Biochemist: The target is a DUF538 domain-containing protein from Petrosaviidae.

Target sequence: MASQTIESYREGAEIVRGDALCKKKSIELLEELNLPKGLFPLEDIEEFGYNRAVGFVWLVQKKKREHTFKKIKQVVSYAAEVTAFVEKGKLKKVMGVKVRELLLWLTVVEVFIEDATIGKITFKTSTGYPIAFMFLRSTLESKEREMQLRKRKIKEFLN

Starting binder: SEYARIRDEQIARARQIADPDVRAALIRNLHRIAAAAEASGEPERVVRAKLREAVRMYPRYRRMGYSNEQVDRKMRIMFMSLEELEEALQ

The two are predicted to dock like this:
Amino acid sequence: MASQTIESYREGAEIVRGDALCKKKSIELLEELNLPKGLFPLEDIEEFGYNRAVGFVWLVQKKKREHTFKKIKQVVSYAAEVTAFVEKGKLKKVMGVKVRELLLWLTVVEVFIEDATIGKITFKTSTGYPIAFMFLRSTLESKEREMQLRKRKIKEFLN
Amino acid sequence: SEYARIRDEQIARARQIADPDVRAALIRNLHRIAAAAEASGEPERVVRAKLREAVRMYPRYRRMGYSNEQVDRKMRIMFMSLEELEEALQ
């Protein structure tokens, strides 16, 4: 049974079901927010919902899972129900996401772009300290030039 | 060059770190970040932000118990572009 919060936001929401479509919709939302596409690597996703009037999003997977991002050696735990409120460039009041730092699980409460001119993404935890920072170049005018250069560099790096 | 000036400002801060192992590793990272930024023509404002963040976070991660090798990896991840990060997350 979905949480009472999810139930209260179903009316007027875009709701999809099935793993493939839910993955597609979650990626589309992340792109819309200019956030990394791979932030929600959930599996066996039963439902995705997005209530645009309130800015509330949810993903329901069959059970809790841990995911290891191998290339960055980061372990993240995702609850069966993952929810957040959406603003431009920000996920706030995040529920159901924890990151592993050494021997501790730290609850993620916000994900946002701190400075769009340098593209810094901040993952705020319940302790108040940002645990992971990522700097992104966020100049829209030069995005195509950067993309072509990065495609060449990524190709060389991965070979 | 201007990248070298920005780098050297942060190296001066890094030299105040008492632990010689941490200090040396951080300075090595400052050189790497500045060299990569100069090679790719990154705006000075972005390079300054990256170097300041490295000085701020390197000793913090070390105090949390991460090894130099683990922090070096965190520094590389911290400064990925969105496209590079998305590829690494696949």
């Amino acid at each position: 049974m979905a949480s009472q919060t999810i139930e209260s936001y179903r009316e007027g929401a875009e709701i999809v079901r099935g793993d493939a479509l839910c993955k597609k919709k979650s990626i589309e939302l992340l792109e819309e927010l200019n956030l990394p596409k791979g932030l929600f690597p959930l599996e066996d996703i039963e439902e995705f919902g997005y209530n645009r009037a309130v800015g509330f999003v949810w993903l329901v997977q069959k059970k809790k899972r841990e995911h290891t991002f191998k290339k960055i050696k980061q372990v993240v735990s995702y609850a069966a129900e993952v929810t957040a409120f959406v603003e431009k460039g920000k996920l706030k009041k995040v529920m159901g996401v924890k990151v592993r730092e050494l021997l501790l699980w730290l609850t993620v409460v916000e994900v946002f772009i701190e400075d769009a001119t340098i593209g810094k993404i901040t993952f705020k935890t319940s302790t108040g300290y940002p645990i992971a920072f990522m700097f992104l170049r966020s100049t829209l005018e030069s995005k195509e030039r950067e993309m072509q250069l990065r495609k060449r560099k990524i190709k060389e790096f991965l070979n | 060059s201007e990248y070298a000036r920005i780098r050297d400002e942060q190296i001066a801060r890094a030299r105040q770190i008492a632990d010689p192992d941490v200090r040396a590793a951080l300075i090595r990272n400052l050189h790497r970040i500045a060299a990569a930024a100069e090679a790719s023509g990154e705006p000075e404002r972005v390079v300054r932000a990256k170097l300041r963040e490295a000085v701020r976070m390197y000793p913090r991660y070390r105090r949390m118990g991460y090894s130099n090798e683990q922090v070096d990896r965190k520094m590389r991840i911290m400064f990925m572009s969105l496209e590079e990060l998305e590829e690494a997350l696949q």

Structural biologist: Every structure and binding outcome here is a computed prediction, not a measurement.

Biochemist: What does Tyr66Glu in the binder do to the predicted strength of the complex?

Structural biologist: It weakens it greatly. In the starting design, our reference, Tyr66 sits in a loop, hydrogen-bonding to the target's Glu101 and resting against Leu102. The variant has no reliable pose. A carboxylate probably repels Glu101 and offers Leu102 little.

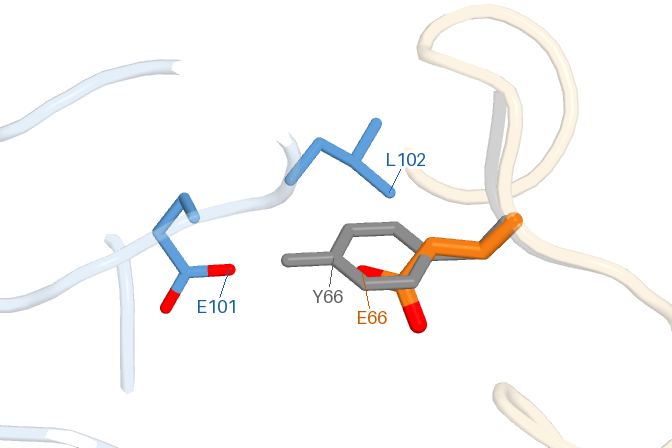
Tyr66Glu, laid onto the earlier pose near Glu101 and Leu102, with the old side chain gray, the new one orange and target residues blue. Only one of the repeated predictions is pictured each time, with dashes for its possible hydrogen bonds; the text goes by what most predictions agree on, which may be fewer bonds.

Biochemist: Compare Met78Leu with the reference: which is predicted to bind more tightly?

Structural biologist: The reference. Its loop residue Met78 leans on the target's Phe133, whereas the variant finds no convincing placement. Both side chains are hydrophobic, so leucine's branched shape may be the difficulty.

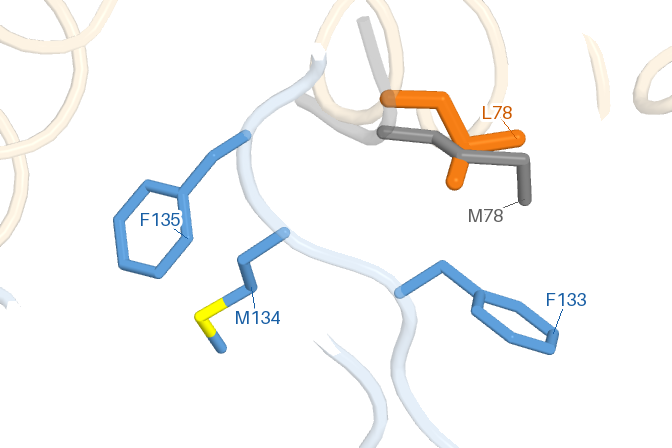
Met78Leu beside the target's Phe133, Met134 and Phe135.

Biochemist: Tell me if Phe79Val + Leu82Tyr + Leu89Phe compromises binding.

Structural biologist: It doesn't; predicted binding strengthens, and this becomes the reference. The pose shifts. In helix 5, residue 82 leaves the target's Pro36 for Leu136, Arg137 and Glu141, hydrogen-bonding to the last. Near the binder's C-terminus, Phe89 keeps leucine's contacts with Gly38 and Phe69 and adds Pro36, Leu39 and Met134, a largely nonpolar patch suited to a ring. Neither residue at loop position 79 makes a lasting contact. The mutations come together, so none gets individual credit.

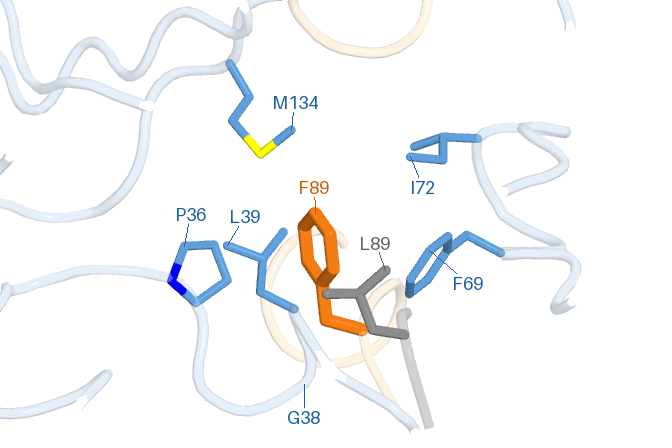
Leu89Phe with the target's Pro36, Gly38, Leu39, Phe69, Ile72 and Met134.

Biochemist: Is Arg60Ala + Glu86Gln + Phe89Leu expected to keep, gain or lose binding?

Structural biologist: It is likely to lose binding. In helix 3, alanine gives up Arg60's contact with the target's Tyr129. Leu89 no longer reaches Leu39 or Met134, and the binder's Tyr82 lets go of Arg137 and Glu141. Gln86 newly touches Pro36 and hydrogen-bonds to the backbone of Lys37, but apparently that cannot compensate.

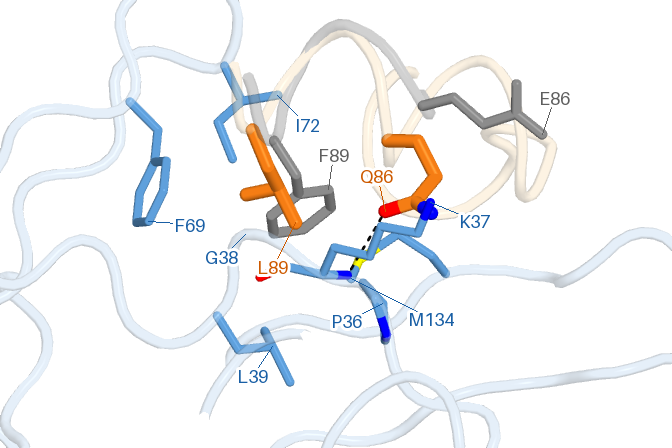
Phe89Leu and Glu86Gln near the target's Pro36, Lys37, Leu39 and Phe69.

Biochemist: Does Arg56Met + Tyr61Phe + Gln70His give the target a stronger partner?

Structural biologist: No, a weaker one is predicted. In helix 3, Met56 removes a positive charge near the target's Lys120 but makes no steady contact. Phe61 loses tyrosine's packing on Ile131 and, lacking the hydroxyl, its hydrogen bond to that residue's backbone. In helix 4, Gln70 grazes Leu102, while histidine holds on to nothing. The pose also moves, so the cause is hard to assign.

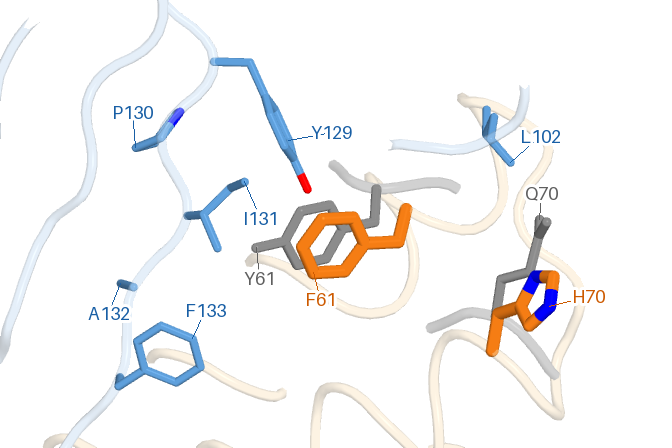
Tyr61Phe and Gln70His with the target's Leu102, Tyr129, Pro130 and Ile131.

Biochemist: How would Phe89Ile change the binder's engagement with the target?

Structural biologist: It sharply weakens predicted engagement, leaving no trustworthy pose. Isoleucine is hydrophobic, but it is smaller and branches next to the backbone, so it probably cannot cover the target patch around Leu39 and Phe69 as the ring does.

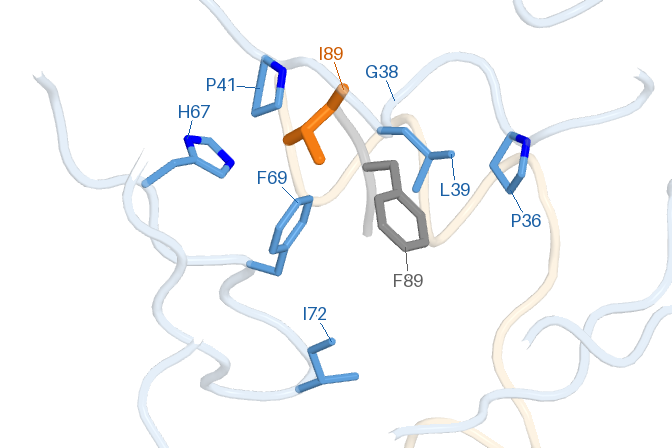
Phe89Ile near the target's Pro36, Gly38, Leu39 and Phe69.

Biochemist: What does Tyr66Lys do to the strength of the complex?

Structural biologist: It weakens it greatly in the prediction, and the binder has no settled position. Lysine might seem a natural partner for the target's Glu101, but tyrosine also packs against that residue and Leu102. With glutamate faring badly too, I infer that this spot disfavors either charge.

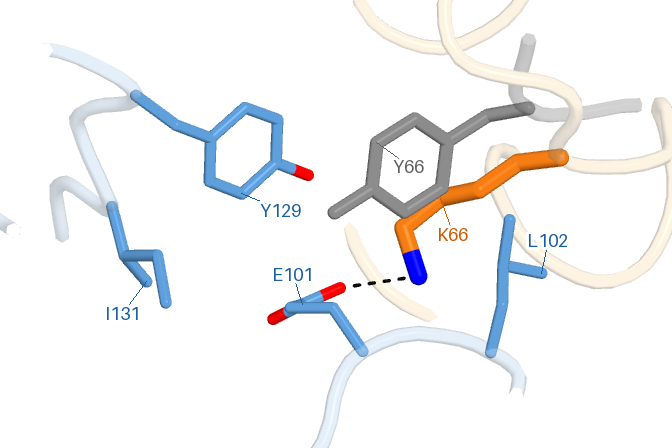
Tyr66Lys beside the target's Glu101, Leu102, Tyr129 and Ile131.

Biochemist: Which binds more tightly, the Phe89Gly variant or the reference?

Structural biologist: The reference, by a wide predicted margin. The variant yields no dependable pose. Glycine removes the whole side chain lying against the target's Pro36, Leu39, Phe69 and Met134, and may loosen the binder's tail as well.

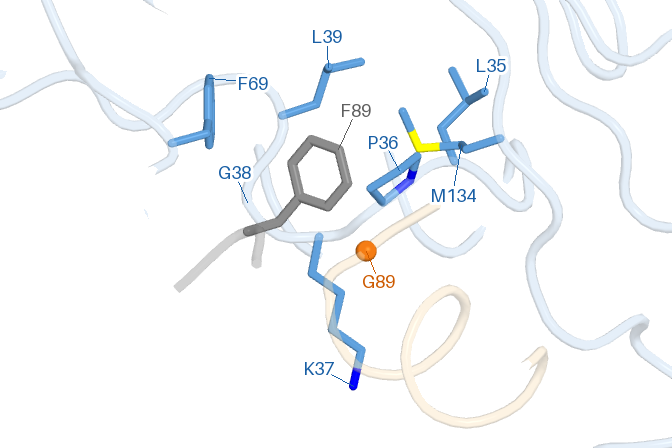
Phe89Gly, laid onto the earlier pose, near the target's Pro36, Leu39, Phe69 and Met134.

Biochemist: Does Tyr61Val compromise binding?

Structural biologist: Yes, severely, according to the model, which cannot place the variant with confidence. Valine is presumably too short to pack on the target's Ile131, and it has no hydroxyl to offer that residue's backbone. It also tends to suit helices poorly.

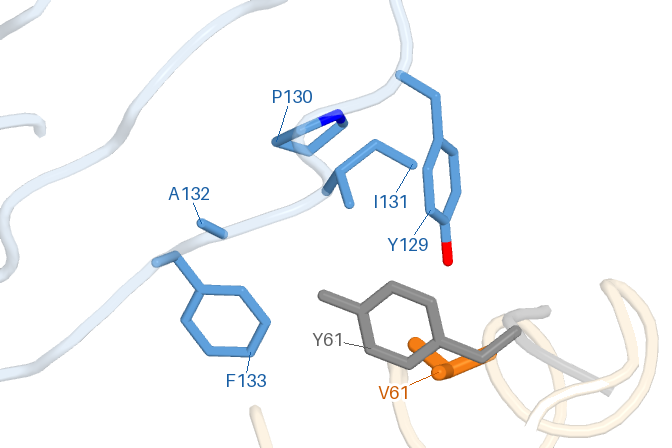
Tyr61Val beside the target's Tyr129, Pro130, Ile131 and Phe133.

Biochemist: Should we expect Phe89Tyr to keep, gain or lose binding?

Structural biologist: It is likely to lose a great deal, and no firm pose emerges. The ring survives, so the added hydroxyl is the suspect. Among the target's Leu39, Phe69 and Met134, it may lack room or a hydrogen-bonding partner.

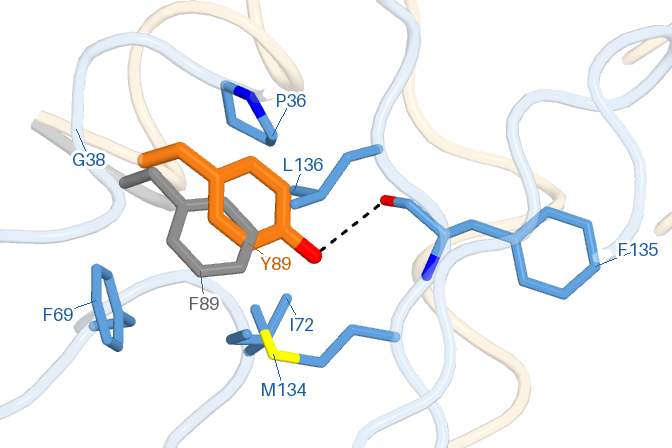
Phe89Tyr near the target's Pro36, Phe69, Ile72 and Met134.

Biochemist: Could you check whether Phe89Val makes a stronger partner than the reference?

Structural biologist: It makes a far weaker one in the prediction, with no credible pose. Valine branches like isoleucine and is smaller still, so it probably leaves much of the target surface around Pro36, Leu39 and Phe69 uncovered.

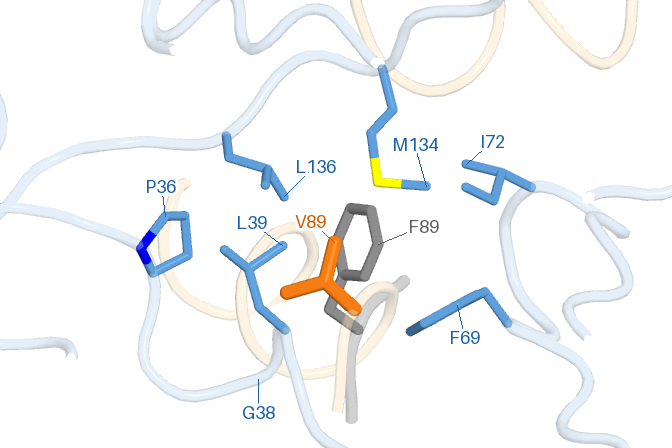
Phe89Val with the target's Pro36, Gly38, Leu39, Phe69 and Met134.

Biochemist: How would Met78Gln change engagement?

Structural biologist: It strengthens predicted engagement and becomes the reference. Methionine's contact with the target's Phe133 goes, and glutamine merely brushes Met134, so its own contacts don't explain the gain. The pose shifts, however. The binder's Pro43 moves from Glu141 to Arg145 and Gln148, and its Glu53 meets Met134, while its Val46 and Ala49 release Ile118 and Phe135, respectively. An unbranched polar side chain may favor this arrangement.

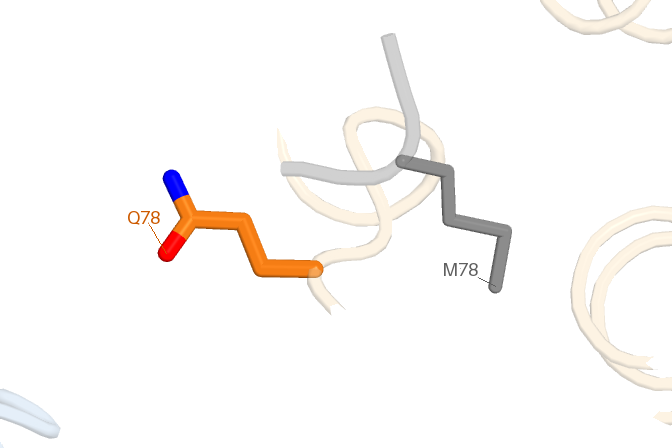
Met78Gln, with the old binder laid onto the new pose and no target residue close enough to draw.

Biochemist: What does Tyr66Leu do to the strength of the complex?

Structural biologist: It strengthens it in the model, and we carry it forward as the reference. Leucine gives up the hydrogen bond to the target's Glu101, keeps Leu102 and adds Tyr129. Elsewhere, the binder's Met64 gains Pro130, its Lys74 hydrogen-bonds to Tyr129 and its Gly41 backbone bonds to Gln148, although its Leu85 loses Pro36 and its Phe89 loses Phe133. Given the glutamate and lysine results, nonpolar packing seems to matter more at 66 than the hydrogen bond.

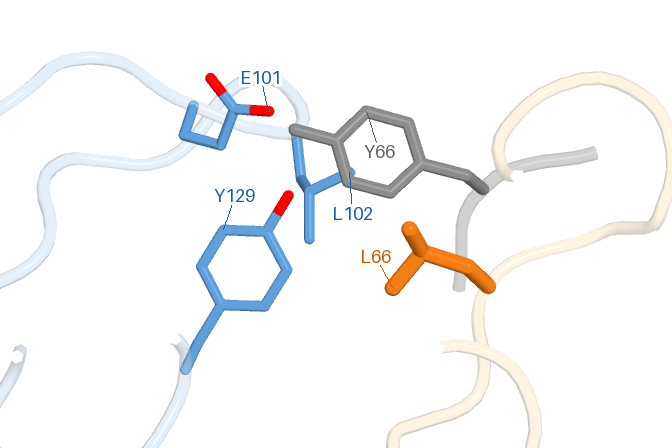
Tyr66Leu with the target's Glu101, Leu102 and Tyr129.

Biochemist: Compare Gln70Glu + Tyr82Leu + Phe89Val with the reference: which binds more tightly?

Structural biologist: The reference is predicted to bind far more tightly, and the variant has no assured pose. Gln70 only skims the target's Leu102, but Tyr82 now lies along Arg137, Ser138 and Thr139, and Phe89's patch includes Ile72 and Phe123. Shrinking both rings probably sacrifices packing. Phe89Val alone is very damaging in an earlier design, so it could suffice here.

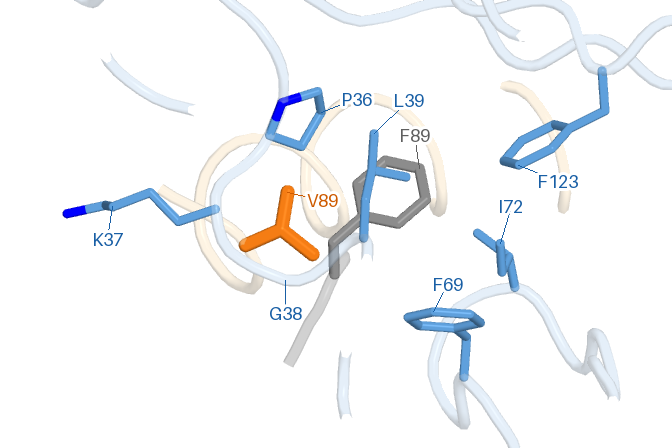
Phe89Val near the target's Pro36, Leu39, Phe69, Ile72 and Phe123.

Biochemist: Tell me if Gln78Leu + Ser81Asp + Ala88Val compromises binding.

Structural biologist: Yes, predicted binding suffers heavily, and no clear pose remains. The original residues touch the target only lightly: Gln78 at Met134, loop residue Ser81 at Leu136, Ser142 and Arg145, and Ala88 of helix 5 at Phe69, Lys71 and Ile72. Those slight contacts don't explain so large a drop. Leucine at 78 again accompanies a loss, but the new charge or valine's bulk could contribute.

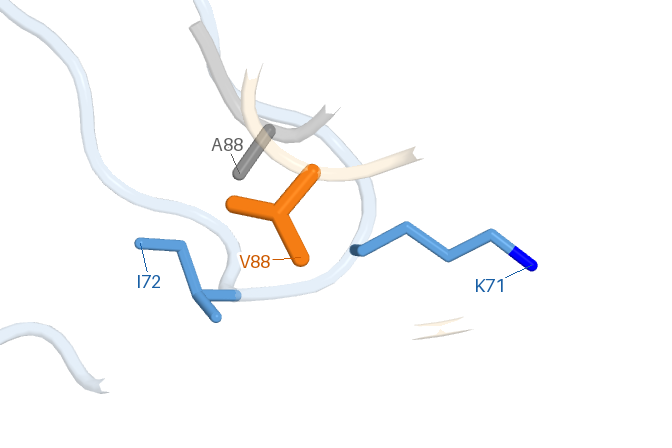
Ala88Val beside the target's Lys71 and Ile72.

Biochemist: Which design comes out best overall?

Structural biologist: The one carrying Met78Gln + Phe79Val + Leu82Tyr + Leu89Phe + Tyr66Leu. Its modelled interface is confident, and it is predicted to bind far better than the starting design.

Its sequence: SEYARIRDEQIARARQIADPDVRAALIRNLHRIAAAAEASGEPERVVRAKLREAVRMYPRYRRMGLSNEQVDRKMRIQVMSYEELEEAFQ

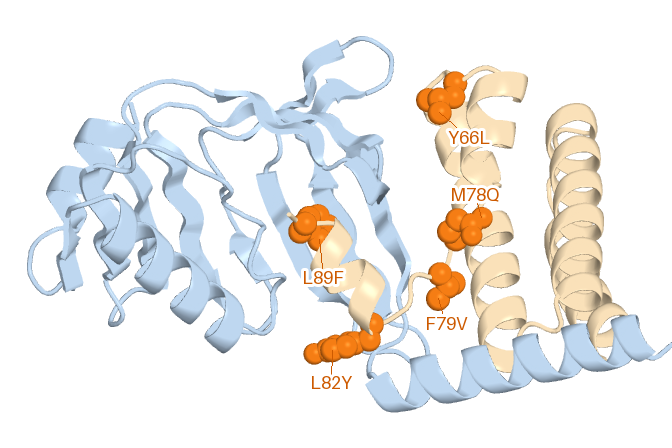
The whole final complex, with the target pale blue, the binder pale orange and side chains that differ from the start as orange spheres.

Biochemist: So what does this target want from a binder?

Structural biologist: The predictions favor phenylalanine at binder position 89, against the target's Pro36, Gly38, Leu39, Phe69, Ile72 and Phe123. They favor leucine at 66, between Leu102 and Tyr129, and tyrosine at 61, which now also rests on Tyr129. At 78 they prefer glutamine, apparently for its effect on the pose.

In the best design, the binder's Val79 and Met80 supply nonpolar packing around the target's Phe135, Met80 forms backbone hydrogen bonds with Met134 and Leu136, and Tyr82 covers Arg137 through Thr139. Salt bridges join the binder's Glu42, Glu53, Lys74 and Glu87 to the target's Arg145, Lys120, Glu101 and Lys71, respectively. None of these binder positions is tested alone, so their importance is less certain.

The predictions argue against either charge at 66, valine at 61, leucine at 78, and a smaller side chain or an added hydroxyl at 89.